Side-chain replacements in a minibinder against PTS sugar transporter subunit IIA

A valine near the end of a helix, followed by two glycines, marks the binding site on PTS sugar transporter subunit IIA from Lacticaseibacillus paracasei. The binder is a three-helix protein of 73 residues. All structures here are models, and all binding outcomes are computed from them rather than measured.

Target sequence: MVTMILISHGQMCEGLLDTLKMVGGDDFGIQTLPLLPGVTPENYRESLHQILLSVTKKDDEVLVLTDIAGGTPYQSALYLARDFKMKVIAGMNLPVVLTLALEQSCGASLSDLVKKAQNPETLGFKIETFETKRRDRHAKLSVNEN

Starting binder: GKYTLKDVEDYYEFILSVLESVYKQISEDAANKLMDRLFKQIKKKFKDVLSEEEFEKIYKELEDFVKELFEKR

This is the structural model for those sequences.
């Protein structure tokens, strides 16, 4: 089983999890650790280490997603990666987190999740054009109001 | 409380949009599970607006939508 952890400068990771609950219908067992003002790099890494110890009781694999490459969250995860079955992905956004959480919930392996993240389509960018495709099907609501 | 039929229609369109946004990147099994999770939310949120029969109709339309997405993928 793969456990997902979201980390970020500030509360971005907590906001992503909150949004994921709304659009994905579940929290998927995802852990978060924001880097808040005043937290030293050493204390941040120690907190991340405690989370990793709590989720890796057997041969558990971990996928860490972070906001950007570099900085304390990313560096802390890379430092700890040598002691855990873990991969680190920088540049997370909601479409990436949603896609990977959905696939993880269906039993995708760590290697499968990394491959999925490497697909540029997983980034989820969608640019609206003037003439967009419209759905021609719509559920008919039979509740009459009269 | 104060939900209308329009609110249900808007939430239904939201579910379709979420499924459409991710279906190319996930398995059909994952898409069906996402559909089930979002349907549970719509049913819980709008239980005072629609009957069980109307919710069953919505669920069937969502199932058909997922099938259509994956047939054309």
């Amino acid at each position: 089983m793969v456990t997902m952890i979201l980390i970020s400068h500030g509360q971005m990771c907590e906001g992503l999890l909150d949004t994921l609950k709304m659009v994905g219908g579940d929290d998927f067992g995802i852990q978060t650790l924001p880097l808040l003002p005043g937290v030293t790099p050493e204390n941040y890494r120690e907190s991340l280490h405690q989370i990793l110890l709590s989720v890796t009781k057997k041969d558990d694999e971990v996928l860490v997603l972070t906001d950007i490459a570099g900085g304390t969250p990313y560096q802390s995860a890379l430092y700890l990666a040598r002691d855990f079955k873990m991969k680190v992905i920088a540049g997370m956004n909601l479409p990436v987190v949603l896609t990977l959480a959905l696939e993880q919930s269906c039993g995708a392996s760590l290697s499968d999740l990394v491959k999925k993240a490497q697909n540029p389509e997983t980034l989820g960018f969608k640019i609206e054009t003037f003439e967009t495709k419209r759905r021609d099907r719509h559920a008919k609501l039979s509740v009459n109001e009269n | 409380g104060k939900y209308t039929l329009k609110d249900v229609e808007d939430y239904y369109e939201f579910i379709l949009s979420v499924l459409e946004s991710v279906y190319k990147q996930i398995s059909e099994d994952a898409a069906n599970k996402l559909m089930d999770r979002l349907f549970k939310q719509i049913k819980k949120k709008f239980k005072d607006v629609l009957s069980e029969e109307e919710f069953e109709k919505i669920y069937k339309e969502l199932e058909d939508f997922v099938k259509e997405l994956f047939e054309k993928r």

That valine, target Val23, lies against Phe14 and Val18 of the binder's first helix. The following loop and second helix cover target Leu102, while binder glutamates pair with target Arg135 and Arg137. Each trial makes replacements in the reference, the best binder so far.

The model suggests that Asp29→Trp + Phe65→Tyr leaves affinity lower than before. Asp29, in the second helix, grazes target Cys106, and Phe65, in the third, rests on target Arg135. Both replacements add bulk, but the variant has no reliable pose to show whether either causes crowding.

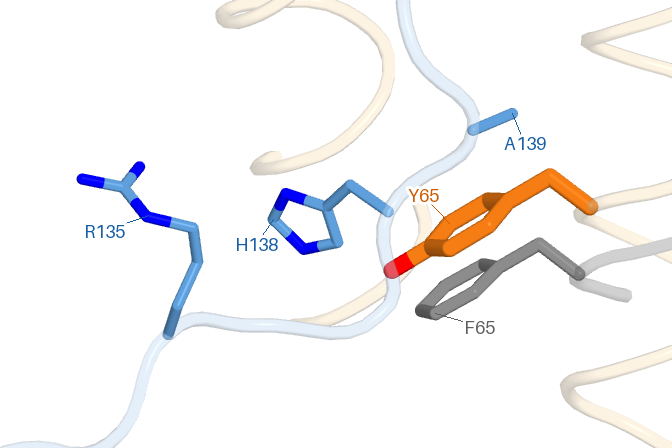
Binder Phe65→Tyr near target Arg135, His138 and Ala139, with the old side chain gray, the new one orange and the target blue. These views use one predicted model apiece and draw its polar contacts as dashes; the description keeps to bonds found in a majority of the models.

Introducing Glu13→Tyr + Ser27→Asn + Leu34→Phe + Val49→Ile lowers predicted affinity. In the reference, Glu13 forms a salt bridge with target Arg135, the Ser27 backbone hydrogen-bonds to target Glu103, Leu34 lies on target Gly24 and Leu102, and Val49 makes no lasting contact. A ring may fit poorly in place of Leu34, although the variant's placement is too uncertain to tell.

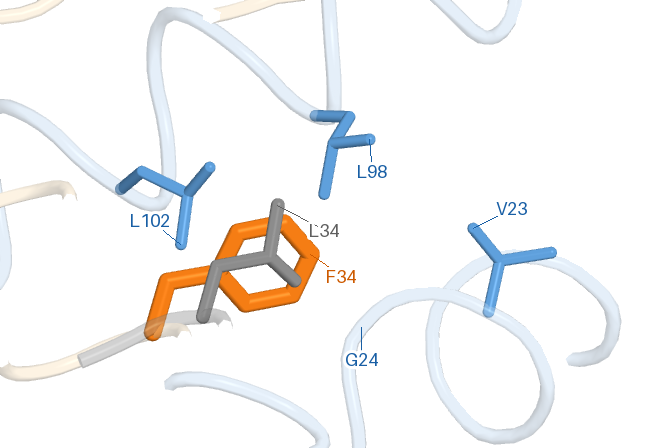
Binder Leu34→Phe beside target Val23, Gly24, Leu98 and Leu102.

Glu9→Val + Glu13→Gln can be regarded as neutral for predicted binding. In the first helix, Val9 only brushes target Leu141, where Glu9 packed, and uncharged Gln13 merely skims target Arg137. The salt bridges from Glu13 and Glu20 to target Arg135 both disappear, which suggests that they contribute little.

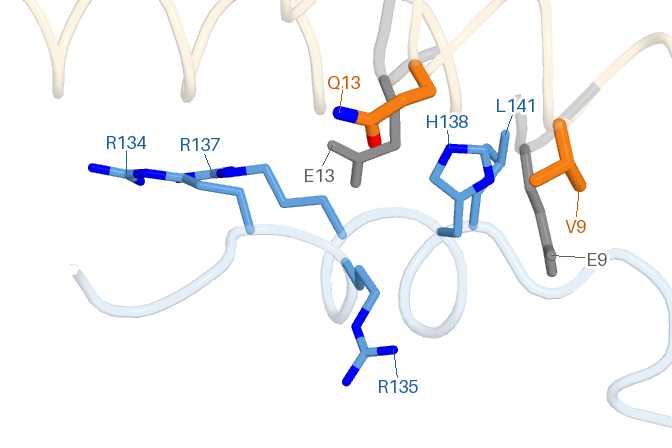
Binder Glu9→Val + Glu13→Gln near target Arg135, Arg137 and Leu141.

According to the model, Glu9→Gln + Lys57→Arg leaves affinity about where it was. Gln9 stays against target Leu141, and its amide hydrogen-bonds to the backbone there and at target Ala139. The Glu13 salt bridge is lost, perhaps offsetting this, and binder position 57 has no steady contact in either form.

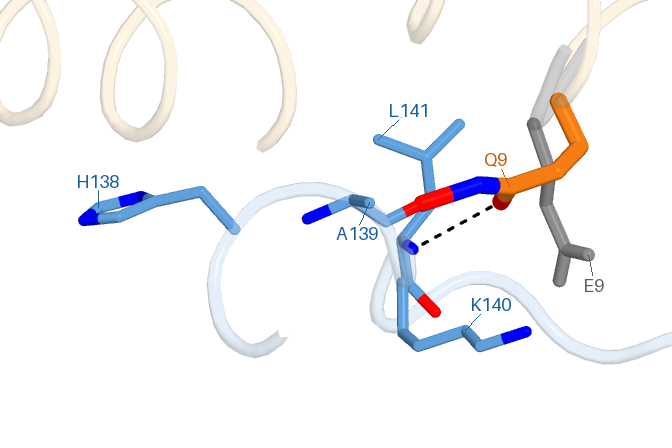
Binder Glu9→Gln beside target Ala139 and Leu141.

Introducing Phe14→Ile + Phe65→Tyr is expected to preserve affinity. The smaller Ile14 no longer reaches target Val23, Tyr65 trades packing on target Arg135 for a faint touch on His138, and binder Glu68 loses its salt bridge. Since Tyr65 is tolerated here, Trp29 becomes the likelier cause of the first trial's decline.

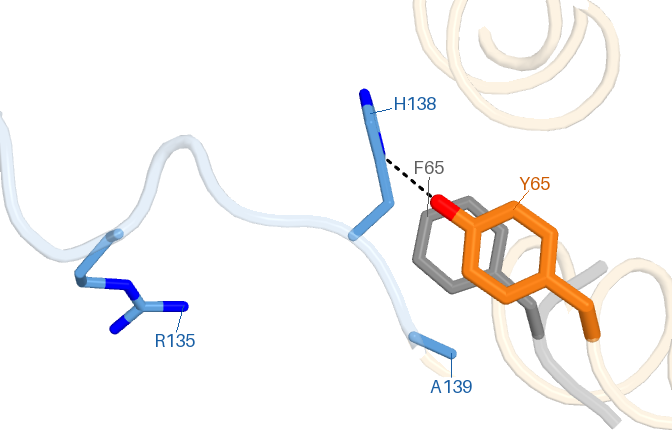
Binder Phe65→Tyr near target Arg135, His138 and Ala139.

Ile26→Phe + Ser27→Ala + Leu34→Met + Glu61→Trp amounts to a large downgrade in predicted binding. Ile26, in the loop, normally nestles against target Thr99, Leu102 and Glu103, with Ser27 and Leu34 engaging the same helix, while Glu61 has no stable contact. No dependable pose emerges, so overfilling at the loop is only one possible explanation.

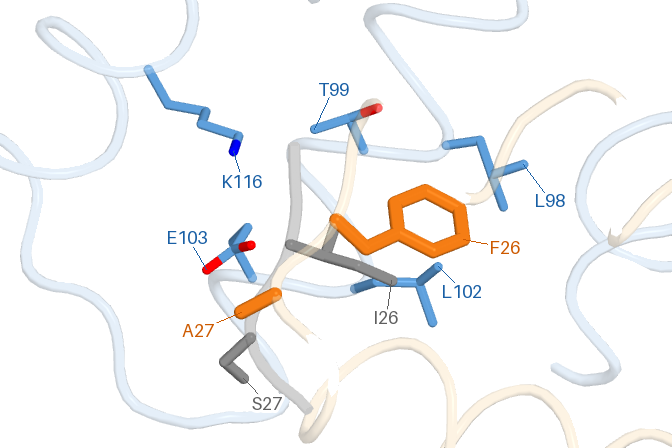
Binder Ile26→Phe + Ser27→Ala beside target Thr99, Leu102 and Glu103.

The model suggests that Tyr12→Glu + Phe65→His leaves affinity essentially unchanged. Tyr12 had grazed target His138 and Ala139, and neither new residue holds a contact. Binder Glu13, Glu20 and Glu68 all lose their salt bridges, again implying that the target's arginines supply little of the binding.

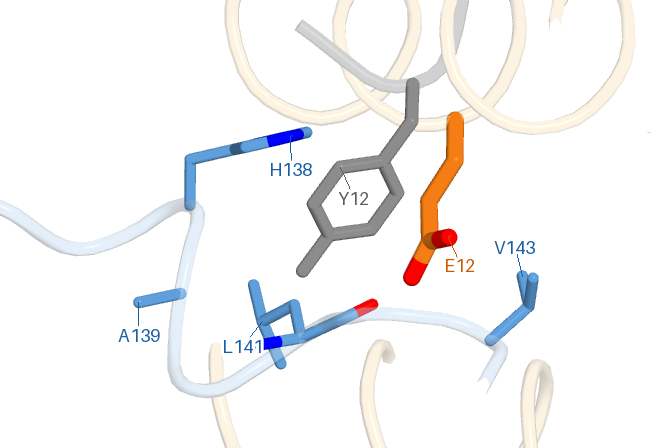
Binder Tyr12→Glu near target His138, Ala139 and Leu141.

Introducing Gln25→Ser + Lys33→Leu raises predicted affinity, and the variant becomes the reference. At the end of the first helix, Ser25 keeps the backbone hydrogen bond to target Lys116 and the packing on Glu121 and Thr122, while its short hydroxyl side chain adds a bond to target Thr99. Leu33 extends the lysine's contact with target Cys106 to Leu102, bringing a nonpolar side chain to a nonpolar surface. Binder Ser27 also gains a hydrogen bond to target Glu103. Either replacement, or both, could account for the gain.

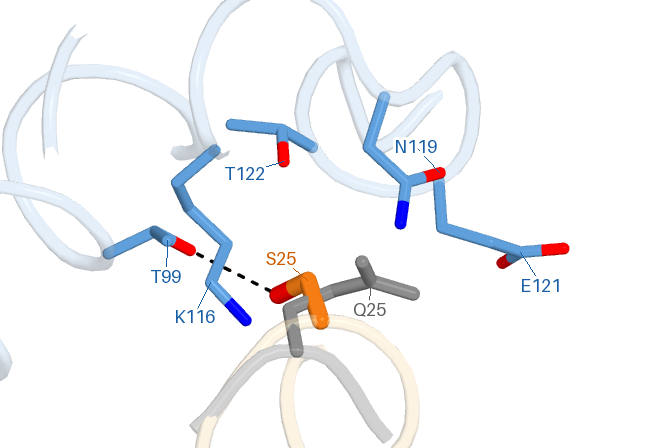
Binder Gln25→Ser among target Thr99, Lys116, Glu121 and Thr122.

Ile26→Val + Glu68→Asp is best read as neutral in the prediction. Each shortens a side chain by one carbon. Val26 keeps target Thr99 but loses Leu102, as does binder Leu33, and Asp68 gives up the hydrogen bond that Glu68 now makes to target His138. Some trimming is apparently tolerated.

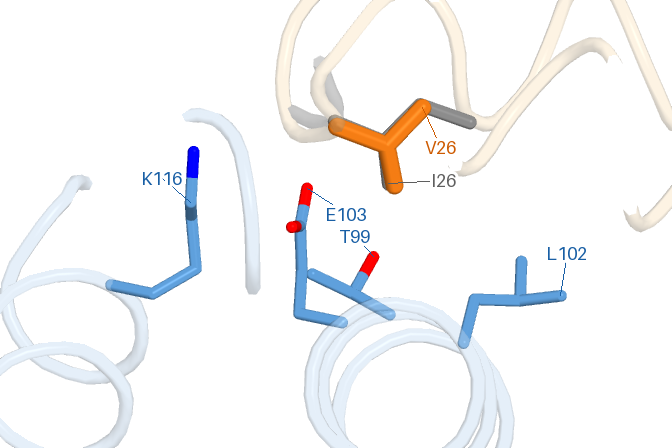
Binder Ile26→Val beside target Thr99 and Leu102.

In the model, Asp64→Asn + Glu68→Asp leaves affinity much as it was. Both positions, in the third helix, lose their packing on target His138, though this time Asp68 retains the hydrogen bond. Close contact with this histidine seems dispensable.

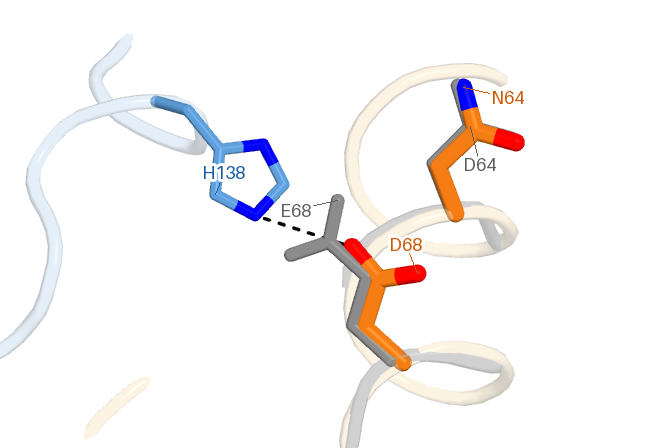
Binder Asp64→Asn + Glu68→Asp near target His138.

Introducing Tyr12→Gln + Arg37→Ala reduces computed affinity. Arg37, in the second helix, spans target Gly25, Asp26 and Phe28 and forms a salt bridge with the aspartate, whereas alanine reaches only Gly25. Gln12 loses the tyrosine's packing on target Ala139 and Leu141, and the binder shifts its position. An earlier variant tolerated losing Tyr12, which points to the shortened residue 37 without isolating it.

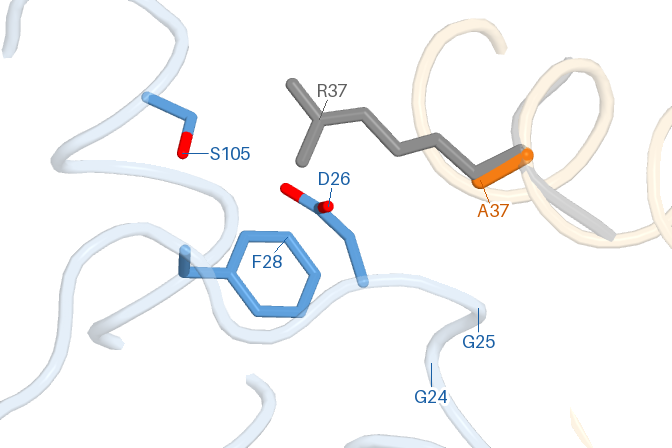
Binder Arg37→Ala beside target Gly25, Asp26 and Phe28.

Glu9→Lys + Arg37→Lys counts as an upgrade to predicted binding and is carried forward. Lys9 packs on target Leu141 as the glutamate did, and Lys37, still long and positive, preserves the arginine's packing and salt bridge. Binder Glu13 and Ser17 let go of target Arg135. These contacts do not explain the improvement.

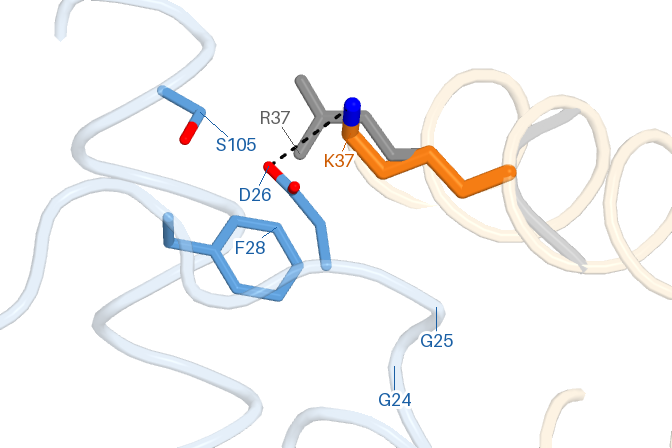
Binder Arg37→Lys beside target Gly25, Asp26 and Phe28.

The model indicates that Val18→Ile + Glu61→Tyr leaves affinity at about the same level. Ile18 stays on target Val23. Tyr61 forfeits the hydrogen bonds that Glu61 makes to target Ser142 in this reference, and binder Gln41 loses its bond to the backbone of target Lys21, with no evident net cost.

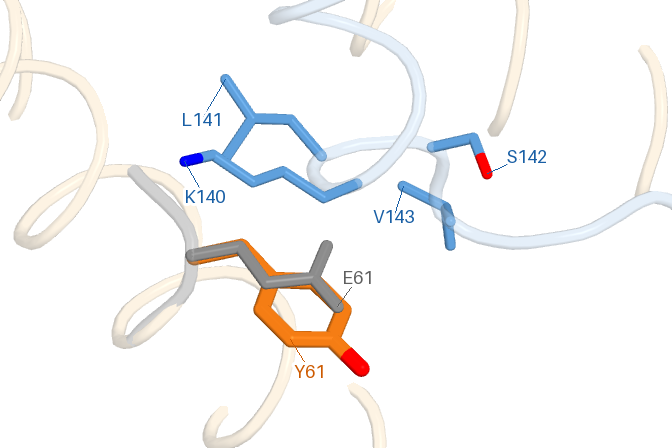
Binder Glu61→Tyr near target Ser142.

Introducing Val18→Ile + Val22→Ile + Leu38→Ile + Gln41→Asn increases predicted affinity, giving a new reference. With one more carbon each, Ile18 reaches target Leu98 as well as Val23, and Ile22 settles on target Pro95 and Leu98, the latter only grazed before. In the second helix, Ile38 withdraws from target Gly24, while the shorter Asn41 moves the hydrogen bond from the backbone of target Lys21 to that of Met22 and lies against Gly24 and Gly25. Binder Tyr11 gains a bond to the backbone of target Val23, and binder Phe14 and Ile15 add packing on target Met22 and Val23, respectively. A closer fit around this helix end plausibly outweighs some lost packing elsewhere, but no single replacement can be credited.

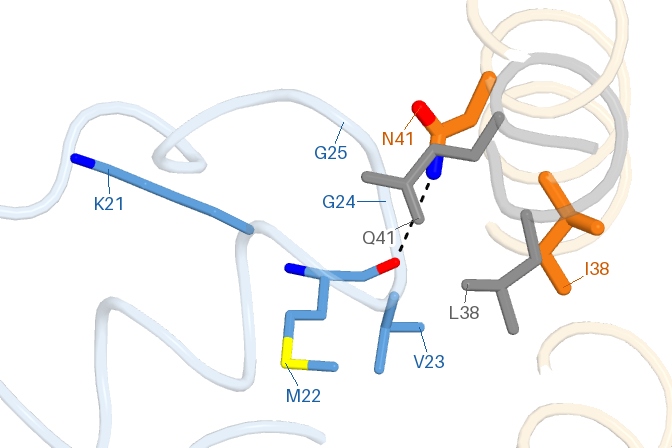
Binder Leu38→Ile + Gln41→Asn near target Lys21, Met22, Val23, Gly24 and Gly25.

Lys37→Met + Lys47→Pro can be taken as neutral for modelled binding. Met37 cannot form the salt bridge, yet it covers target Gly24, Asp26 and Phe28, suggesting that reach matters more here than charge. Binder position 47, in a loop, makes no lasting contact before or after.

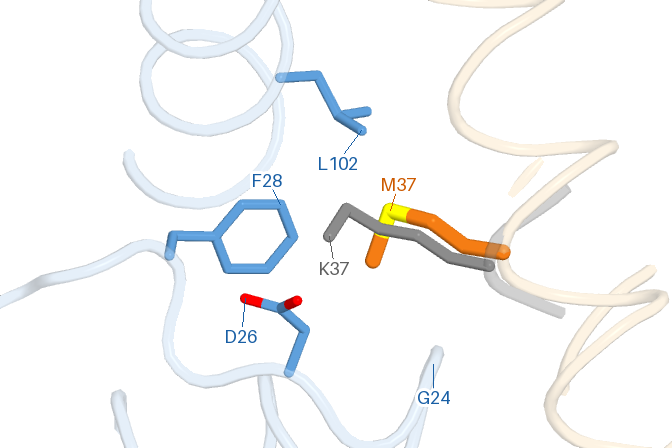
Binder Lys37→Met beside target Gly24, Asp26 and Phe28.

The model suggests that Lys37→Met + Ile42→Leu also leaves affinity about unchanged. Methionine repeats its packing, and neither residue at binder position 42 engages the target, supporting the view that the salt bridge is optional.

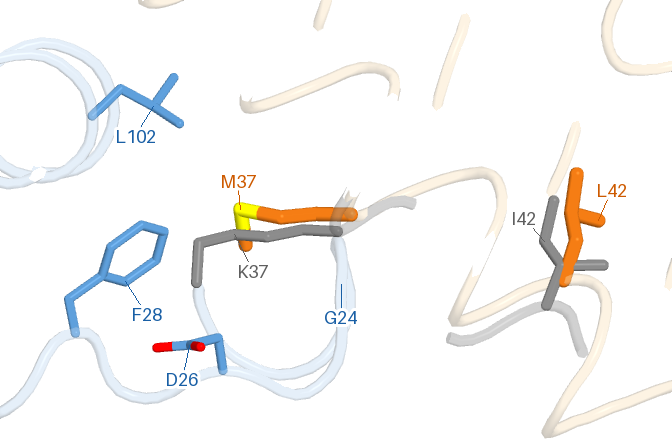
Binder Lys37→Met + Ile42→Leu near target Gly24, Asp26 and Phe28.

Introducing Lys9→Ile + Tyr12→Phe + Ile18→Phe + Lys37→Leu sharply lowers predicted affinity. Ile9 and Phe12 lose the reference's contacts with target Asn144 and Leu141, respectively. Leu37 touches the same residues as the tolerated methionine, and Phe18 adds target Leu94 to Val23 and Leu98. The ring may be too large for this space, although the contacts alone do not account for so steep a fall.

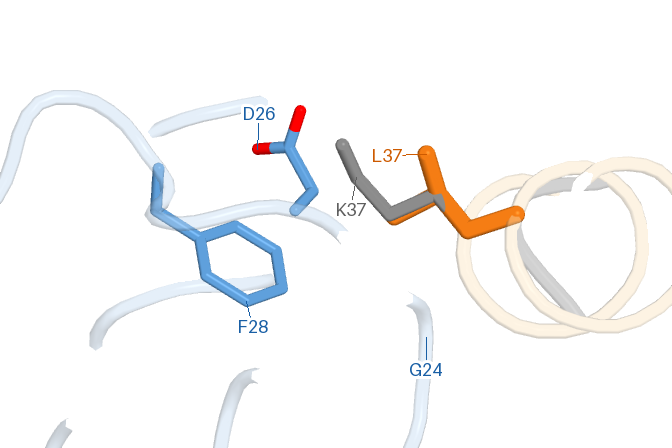
Binder Lys37→Leu beside target Gly24, Asp26 and Phe28.

The best design therefore carries Glu9→Lys + Val18→Ile + Val22→Ile + Gln25→Ser + Lys33→Leu + Arg37→Lys + Leu38→Ile + Gln41→Asn. It is predicted to bind far better than the starting binder, with a confidently modelled interface.

Final binder: GKYTLKDVKDYYEFILSILESIYKSISEDAANLLMDKIFKNIKKKFKDVLSEEEFEKIYKELEDFVKELFEKR

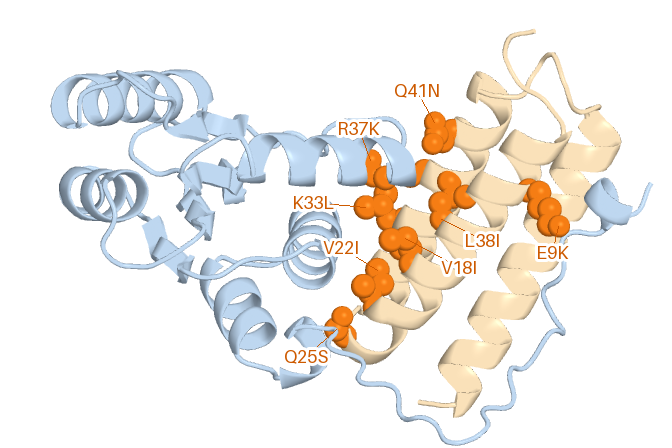
The final complex, with the target pale blue, the binder pale orange and the side chains that differ from the start as orange spheres.

Against this target, the predictions favor medium-sized aliphatic side chains over the nonpolar patch: isoleucines at binder positions 18 and 22 for target Val23, Pro95 and Leu98, and leucines at 33 and 34 for target Leu102 and Cys106. Around that patch they favor compact hydrogen-bonding residues, with Ser25 and Ser27 facing target Thr99 and Glu103, and Asn41 joining Tyr11 in bonding to the backbone of target Met22 and Val23. Binder position 37 appears to need a long, flexible side chain, such as lysine or methionine, across target Asp26 and Phe28, whereas pairing with the target's arginines seems to matter little. The predictions caution against alanine at binder position 37 and aromatic rings at 18, 26, 29 and 34, although each was tried only alongside other replacements.